# Editing a minibinder against a membrane protein from Bacilli

The target is a membrane protein from Bacilli, possibly a single domain of it.

Target sequence: MCSSEYIETHRHLFDNGATRFQKFKPNVDYQDGLVGDDLGNSFWLSTKDADIIQEIGKGNNRLYETLLGFDEGYLEDGPLYRLDVSPEVVSQKGVSIPSSNEKGANSWWRPGGRTYPGNMPEGVMKDISTKKGEHIWSIVN

Starting binder sequence: SEESEEAIDRRADQIMEFLKNQVGRMQDDGRSPEEIVEFLRQFLDGFERDNDPSHPKYREVKDLLEELISDQEALARQ

Computed backbone of the complex, before any changes:
């Protein structure tokens, strides 16, 4: 298993920032809110990959679903939101490969943080605040 | 809004470059030919949903997808 070299190469994908696509508007008014799950974990693409995906999928939610690993139809209702964090936030917070706890994913899930079937590299960031302006958000569609 | 011919050309080129890169990434990550075909067929289906198939540059994208699928199907038979 390529371990430390793979981990380091994966981490460097985010040197120019990280981007997350999500269906929920960031709740900037919620006190002590964190992006992602109840433990403050959230999944991000490199901003370079996100820019490519956004251009390729323009006007076509099915391509977004394929590349980002959403079920067919997930994006039919409402806008898709995009959150960006700067390279400095990535450096300060760190980015990691999804842990073995994420192994509850399907049998096609690959260790090393790849979407399926699109194989886009993802990293986990922790404690990105919805309130404190650590991110900038926009609407994709 | 309608895309200009220049925008269509640029986007088609970006899609083709992306597809070649992603197939390479998948191969490097050890994805099977069957898994790669699944991605390519799903992408092709989505691509055809909202694109004008008669446009020459979008036809190039479809042709590339079909070529990549054929290559992977041949590998799967080995």

All structures and binding effects described here are computed predictions, and none has been measured.

## Trial 1: Phe18Asp, Asp29Lys and Arg31Gln

Phe18Asp, Asp29Lys and Arg31Gln make the binder far less likely to bind, by the model. No reliable placement emerges, but the starting contacts suggest why. In the binder's first helix, Phe18 rests against the target's nonpolar Ile52, Ile56, Leu67 and Met120, a poor setting for a charge. Lysine at 29 replaces a salt bridge to target Arg114 with likely repulsion. Arg31, in the following loop, originally hydrogen-bonds to target Pro117's backbone and Asn119.

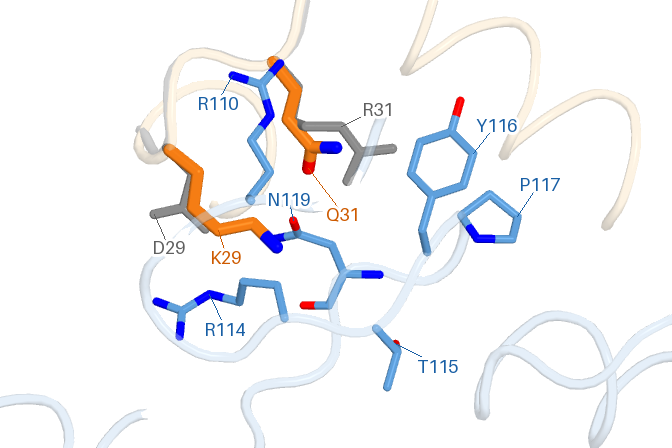
Arg31Gln and Asp29Lys, laid onto the earlier pose near target Arg110, Arg114 and Asn119, with old side chains gray, new ones orange and target residues blue. Each close-up shows one of several predicted models, with close polar atoms joined by dashes; the description keeps to bonds found in a majority of the models.

## Trial 2: Arg31Gln, Phe39Lys and Arg49Lys

Together, Arg31Gln, Phe39Lys and Arg49Lys are predicted to diminish binding. Phe39, in the binder's second helix, covers target Thr66, Leu67, Pro117 and Gly118. Lysine shifts toward target Tyr116 and Asn119, leaving Thr66 and Leu67, a plausible cost. Binder Gln31 keeps the hydrogen bond to Asn119 but loses Tyr116 and Pro117, while Lys49, further along the second helix, preserves a salt bridge with target Glu72.

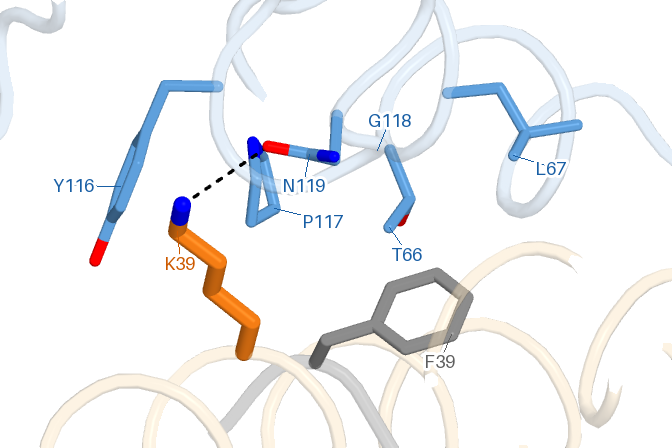
Phe39Lys, with target Thr66, Leu67, Tyr116, Pro117 and Asn119.

## Trial 3: Gln22Arg, Glu35Gln and Glu38Gln

With Gln22Arg, Glu35Gln and Glu38Gln, the design is less likely to bind, by the model. Gln22, in the binder's first helix, hydrogen-bonds to the backbone of target Gly118 and Asn119; arginine only grazes that loop. In the second helix, neutralizing Glu35 removes a salt bridge with target Arg110, and Gln38 exchanges a hydrogen bond to target Tyr116 for contact with Trp108. Any of these losses could contribute.

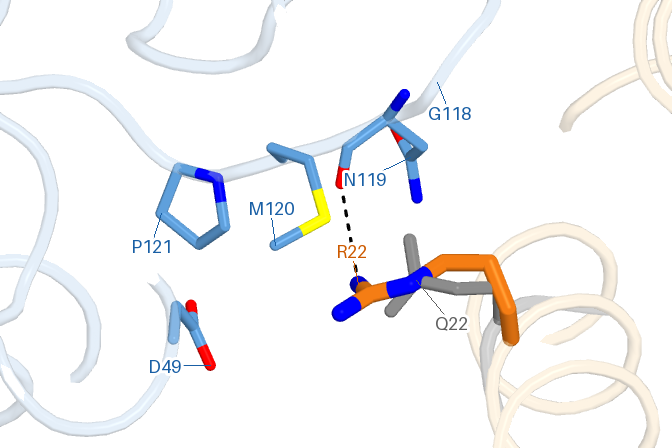
Gln22Arg, with target Gly118, Asn119 and Met120.

## Trial 4: Phe18Ile and Glu35Arg

The pairing of Phe18Ile and Glu35Arg is predicted to diminish binding. Binder Ile18 still meets target Ile52, Ile56 and Met120 but no longer reaches Leu67, suggesting that size matters as well as hydrophobicity. Binder Arg35 lies against target Tyr116, having given up the bridge to Arg110. The salt bridge between binder Arg25 and target Asp49 also disappears.

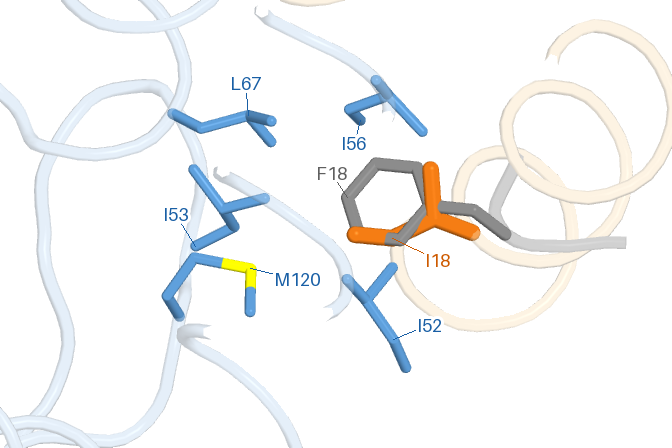
Phe18Ile, with target Ile52, Ile56, Leu67 and Met120.

## Trial 5: Gln14Asn and Phe39Ile

A large drop in predicted binding follows Gln14Asn and Phe39Ile. Position 14, in the binder's first helix, only skims target Glu55 and Ile56 with either side chain. Binder Ile39 touches target Tyr116 and Pro117 but leaves Thr66, Leu67 and Gly118. The ring's span from target helix to target loop is the likelier loss, although the contacts do not explain so steep a fall.

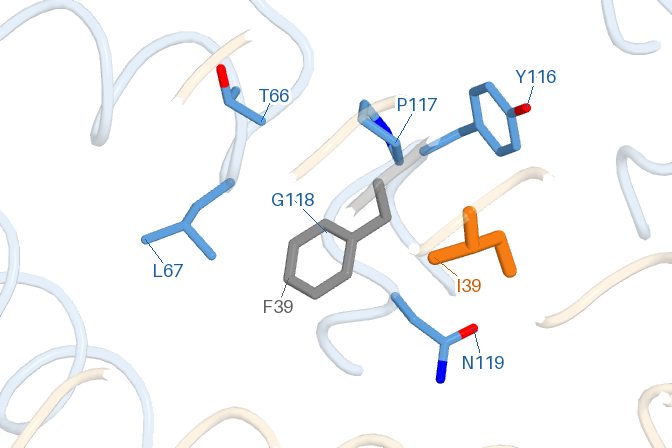
Phe39Ile, with target Thr66, Leu67, Tyr116 and Pro117.

## Trial 6: Phe39Val, Arg49Asp and Asp50Tyr

Phe39Val, Arg49Asp and Asp50Tyr leave the design less likely to bind, by the model. Of the ring's former partners, binder Val39 retains only target Pro117, again suggesting too little reach. Aspartate at binder position 49 loses target Arg62 and Glu72. Its neighbor Tyr50 gains contact with target Asn60 and Arg62, apparently without compensating.

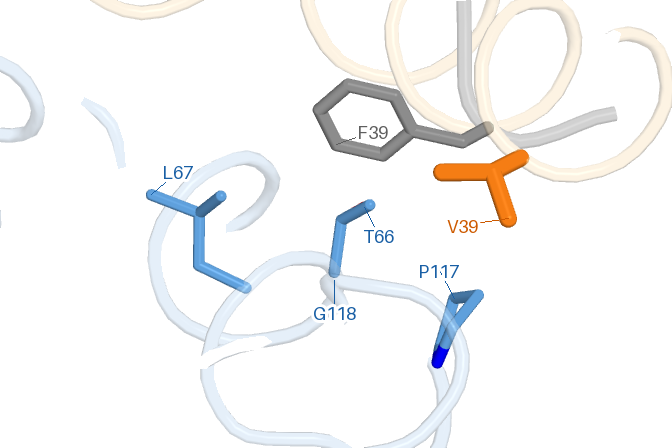
Phe39Val, with target Thr66, Leu67, Pro117 and Gly118.

## Trial 7: Phe18Ile, Gln22Tyr and Gly46Tyr

Combining Phe18Ile, Gln22Tyr and Gly46Tyr is predicted to diminish binding greatly. The model cannot settle on a complex. Isoleucine at 18 allowed one in trial 4, which casts suspicion on the tyrosines. One removes the binder amide that bonds to target Gly118 and Asn119. The other adds bulk where the binder's second helix comes close enough for its backbone to hydrogen-bond to target Asn60.

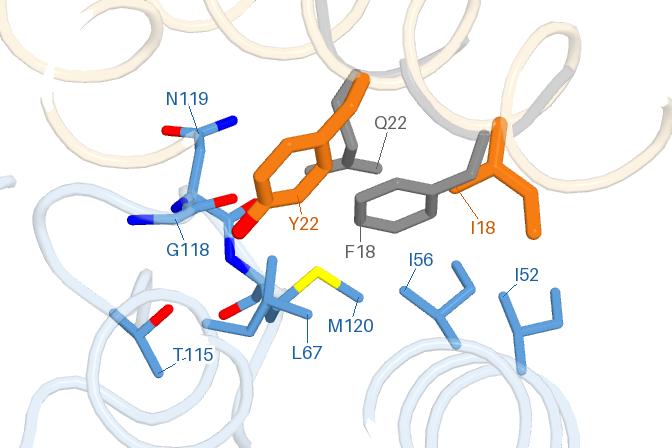
Gln22Tyr and Phe18Ile, laid onto the earlier pose beside target Ile56, Gly118, Asn119 and Met120.

## Trial 8: Ile15Phe and Asp29Thr

After Ile15Phe and Asp29Thr, the design is much less likely to bind, by the model. Its position on the target becomes uncertain. Ile15, in the binder's first helix, leans on target Ile56, where a rigid ring may not fit. Threonine at 29 can hydrogen-bond but has no charge to pair with target Arg114.

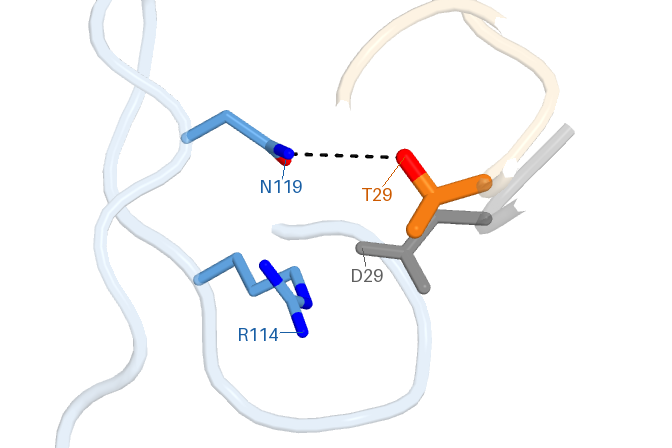
Asp29Thr, with target Arg114 and Asn119.

## Trial 9: Phe18Tyr and Phe43Lys

Phe18Tyr with Phe43Lys is predicted to diminish binding sharply. No dependable arrangement is found. Phe43, in the binder's second helix, contacts target Ile56, Leu63 and Leu67, adjoining the patch under binder Phe18. Burying a hydroxyl and a positive charge on this oily surface would probably cost hydration with little in return.

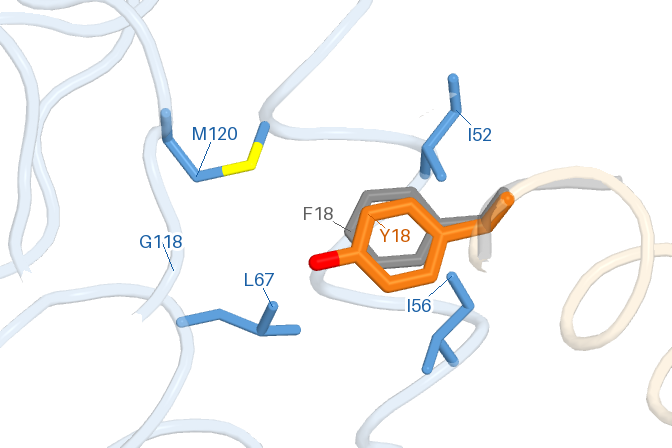
Phe18Tyr, laid onto the earlier pose among target Ile52, Ile56, Leu67 and Met120.

## Trial 10: Phe18Met and Asp29Ser

By the model, Phe18Met and Asp29Ser make the binder far less likely to bind. Its placement is unresolved. Methionine keeps binder position 18 nonpolar but substitutes a flexible chain for a flat ring, and serine at 29 cannot form the salt bridge to target Arg114. Even mild edits may be costly when they disturb two anchors at once.

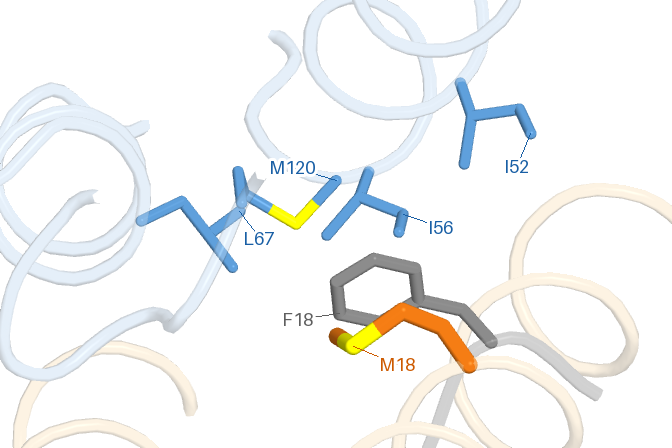
Phe18Met, with target Ile52, Ile56, Leu67 and Met120.

## Trial 11: Arg10Lys and Ile15Gln

Arg10Lys and Ile15Gln are predicted to boost binding. Position 10, in the binder's first helix, has no lasting target contact before or after. Binder Gln15 keeps its contact with target Ile56 and adds a hydrogen bond to that residue's backbone, while binder Arg11 loses its own bond there. A flexible side chain with a polar tip seems to suit this edge of the nonpolar patch. Both edits carry forward into the best design so far.

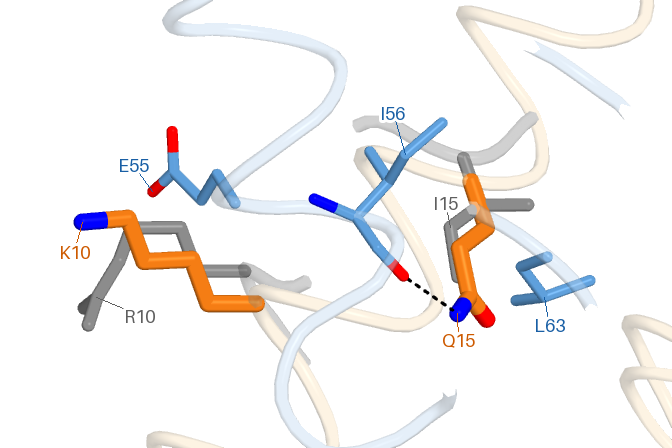
Ile15Gln and Arg10Lys, with target Glu55, Ile56 and Leu63.

## Trial 12: Gln22Asn, Met26Leu and Asp29Trp

Against the best design so far, Gln22Asn, Met26Leu and Asp29Trp are predicted to diminish binding severely. The model offers no trustworthy complex. All three alter the stretch of the binder's first helix facing the target's loop. Asparagine may be too short for the backbone bonds to target Gly118 and Asn119, leucine reshapes Met26's contact with Asn119, and tryptophan removes the charge opposite target Arg114.

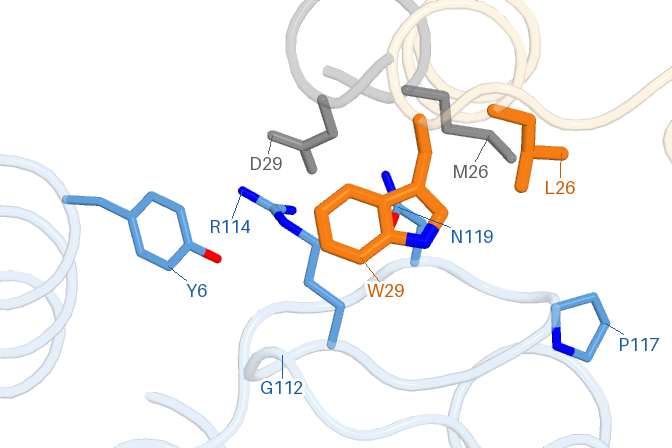
Asp29Trp and Met26Leu, with target Tyr6, Arg114 and Asn119.

## Trial 13: Gly46Ala, Arg49Tyr and Asn51Phe

The design carrying Gly46Ala, Arg49Tyr and Asn51Phe is more likely to bind, by the model. Binder Ala46 keeps the backbone bond to target Asn60 and adds contact with Arg62 and Leu63; alanine also favors helices. Binder Tyr49 forfeits the bridge to target Glu72 but lies against Arg62 without arginine's like charge. In the following loop, binder Phe51 covers target Gly57, Asn60 and Leu63, where asparagine hardly made contact. The gain may come from this broader packing, and all three edits are kept.

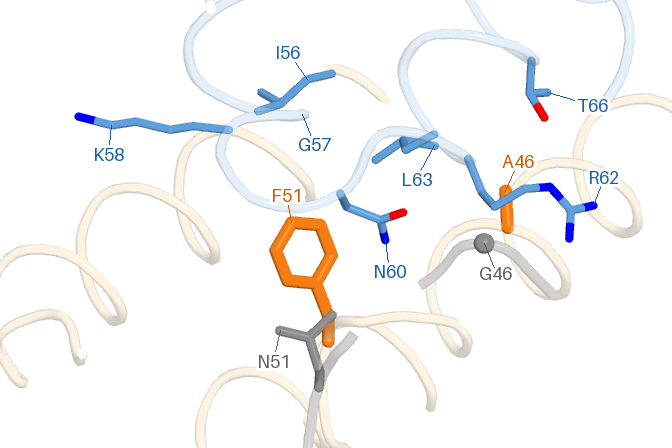
Gly46Ala and Asn51Phe, with target Gly57, Asn60, Arg62 and Leu63.

## Trial 14: Glu2Gly, Gln14Ala and Gln42Ala

Glu2Gly, Gln14Ala and Gln42Ala leave predicted binding about the same. Position 2, at the binder's tip, stays clear of the target. The alanines largely give up Gln14's contact with target Glu55 and, in the second helix, Gln42's with target Pro117. Binder Arg11 also loses its bonds to Glu55, so these contacts appear dispensable. The edits are not kept.

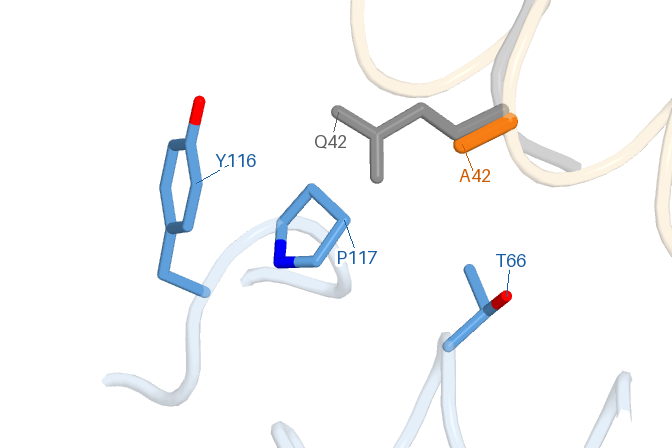
Gln42Ala, with target Thr66, Tyr116 and Pro117.

## Trial 15: Asn21Ala and Pro53Val

Asn21Ala and Pro53Val make the design less likely to bind, by the model. Neither binder position, one in the first helix and one in the loop after the second, holds a steady contact with the target, so direct contacts do not explain this. The effect may be indirect: removing proline could loosen the loop, and binder Ala46 loses its bond to target Asn60.

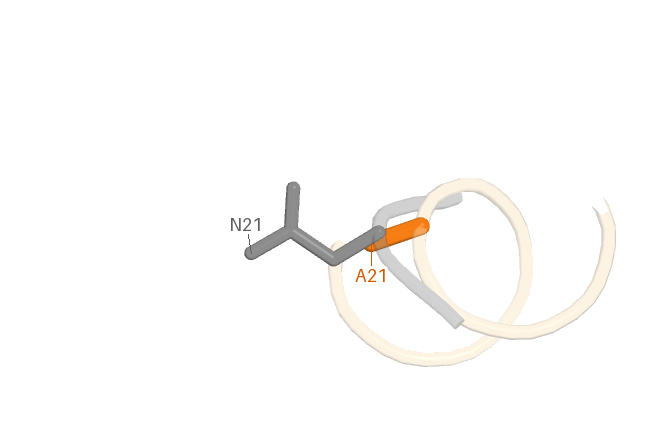
Asn21Ala, with no target residue close enough to be drawn.

## Trial 16: Phe43Ile and Asp50Glu

Exchanging two second-helix residues, Phe43Ile and Asp50Glu, is predicted to diminish binding. Binder Ile43 retains target Leu63 and Leu67 and adds Thr66, and binder Glu50 still touches target Asn60. Nearby, however, binder Phe47 loses its backbone bond to Asn60, and Phe51 loses target Gly57. The edits may unsettle how the end of this helix sits.

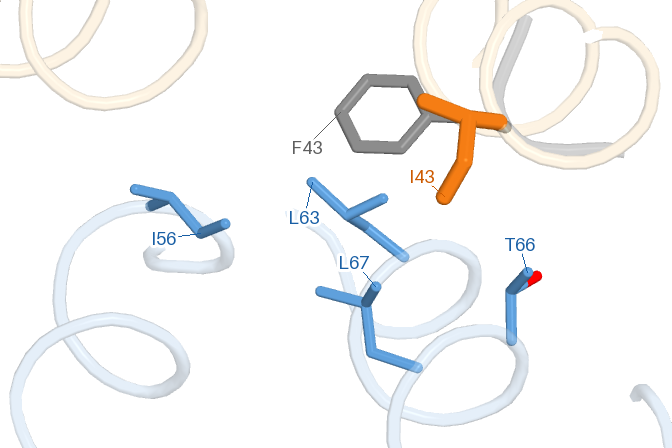
Phe43Ile, with target Ile56, Leu63, Thr66 and Leu67.

## Trial 17: Ser4Thr and Arg31Asp

With Ser4Thr and Arg31Asp, the design is more likely to bind, by the model. Position 4, near the binder's start, remains away from the target. Binder Arg31 sits near the like charge of target Arg110; aspartate gives up the hydrogen bond to target Asn119 but joins binder Asp29 in pairing with Arg114. Better charge matching is the probable reason, and both edits are kept.

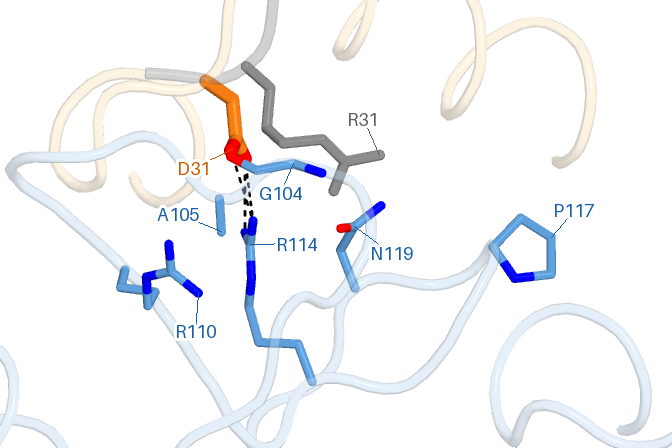
Arg31Asp, with target Arg110, Arg114 and Asn119.

## The final design

The best design overall carries Ser4Thr, Arg10Lys, Ile15Gln, Arg31Asp, Gly46Ala, Arg49Tyr and Asn51Phe. It is far more likely to bind than the starting design, by the model, and its interface is predicted with confidence.

Final binder sequence: SEETEEAIDKRADQQMEFLKNQVGRMQDDGDSPEEIVEFLRQFLDAFEYDFDPSHPKYREVKDLLEELISDQEALARQ

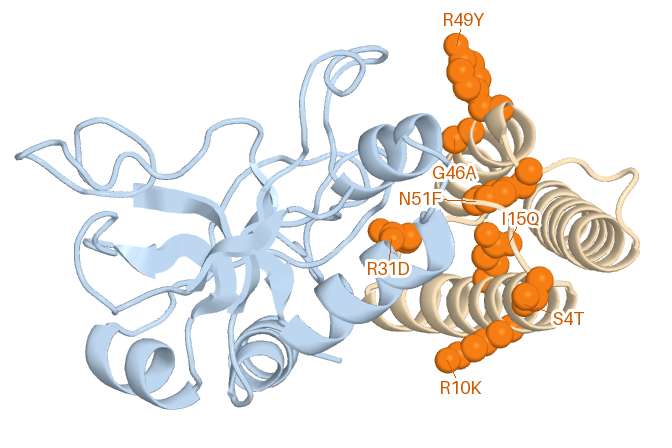
The whole final complex, with the target pale blue, the binder pale orange and side chains that differ from the start as orange spheres.

## What this target wants from a binder

Because edits came in groups, each single-position preference is an inference. The predictions favor phenylalanine at binder positions 18 and 43, over the nonpolar patch formed by target Ile52, Ile56, Leu63, Leu67 and Met120, and at 39, beside target Gly118. Every variant replacing one of these rings fares worse, even with another hydrophobic residue.

Around that center, they favor binder Gln15 and Gln22 for hydrogen bonds to the target's backbone, and acids at 29 and 31 facing target Arg114. The salt bridge from binder Arg25 to target Asp49 and the bond from binder Glu38 to target Tyr116 persist. Near target Asn60, Arg62 and Leu63, the predictions favor a small residue at binder position 46 and aromatics at 49 and 51.

They disfavor charges on the nonpolar patch, bulky rings at binder positions 15, 22 and 46, and any loss of Asp29's charge. Binder Gln14 and Gln42 appear tolerant of trimming, whereas Asn21 and Pro53 warrant caution despite lying outside the interface.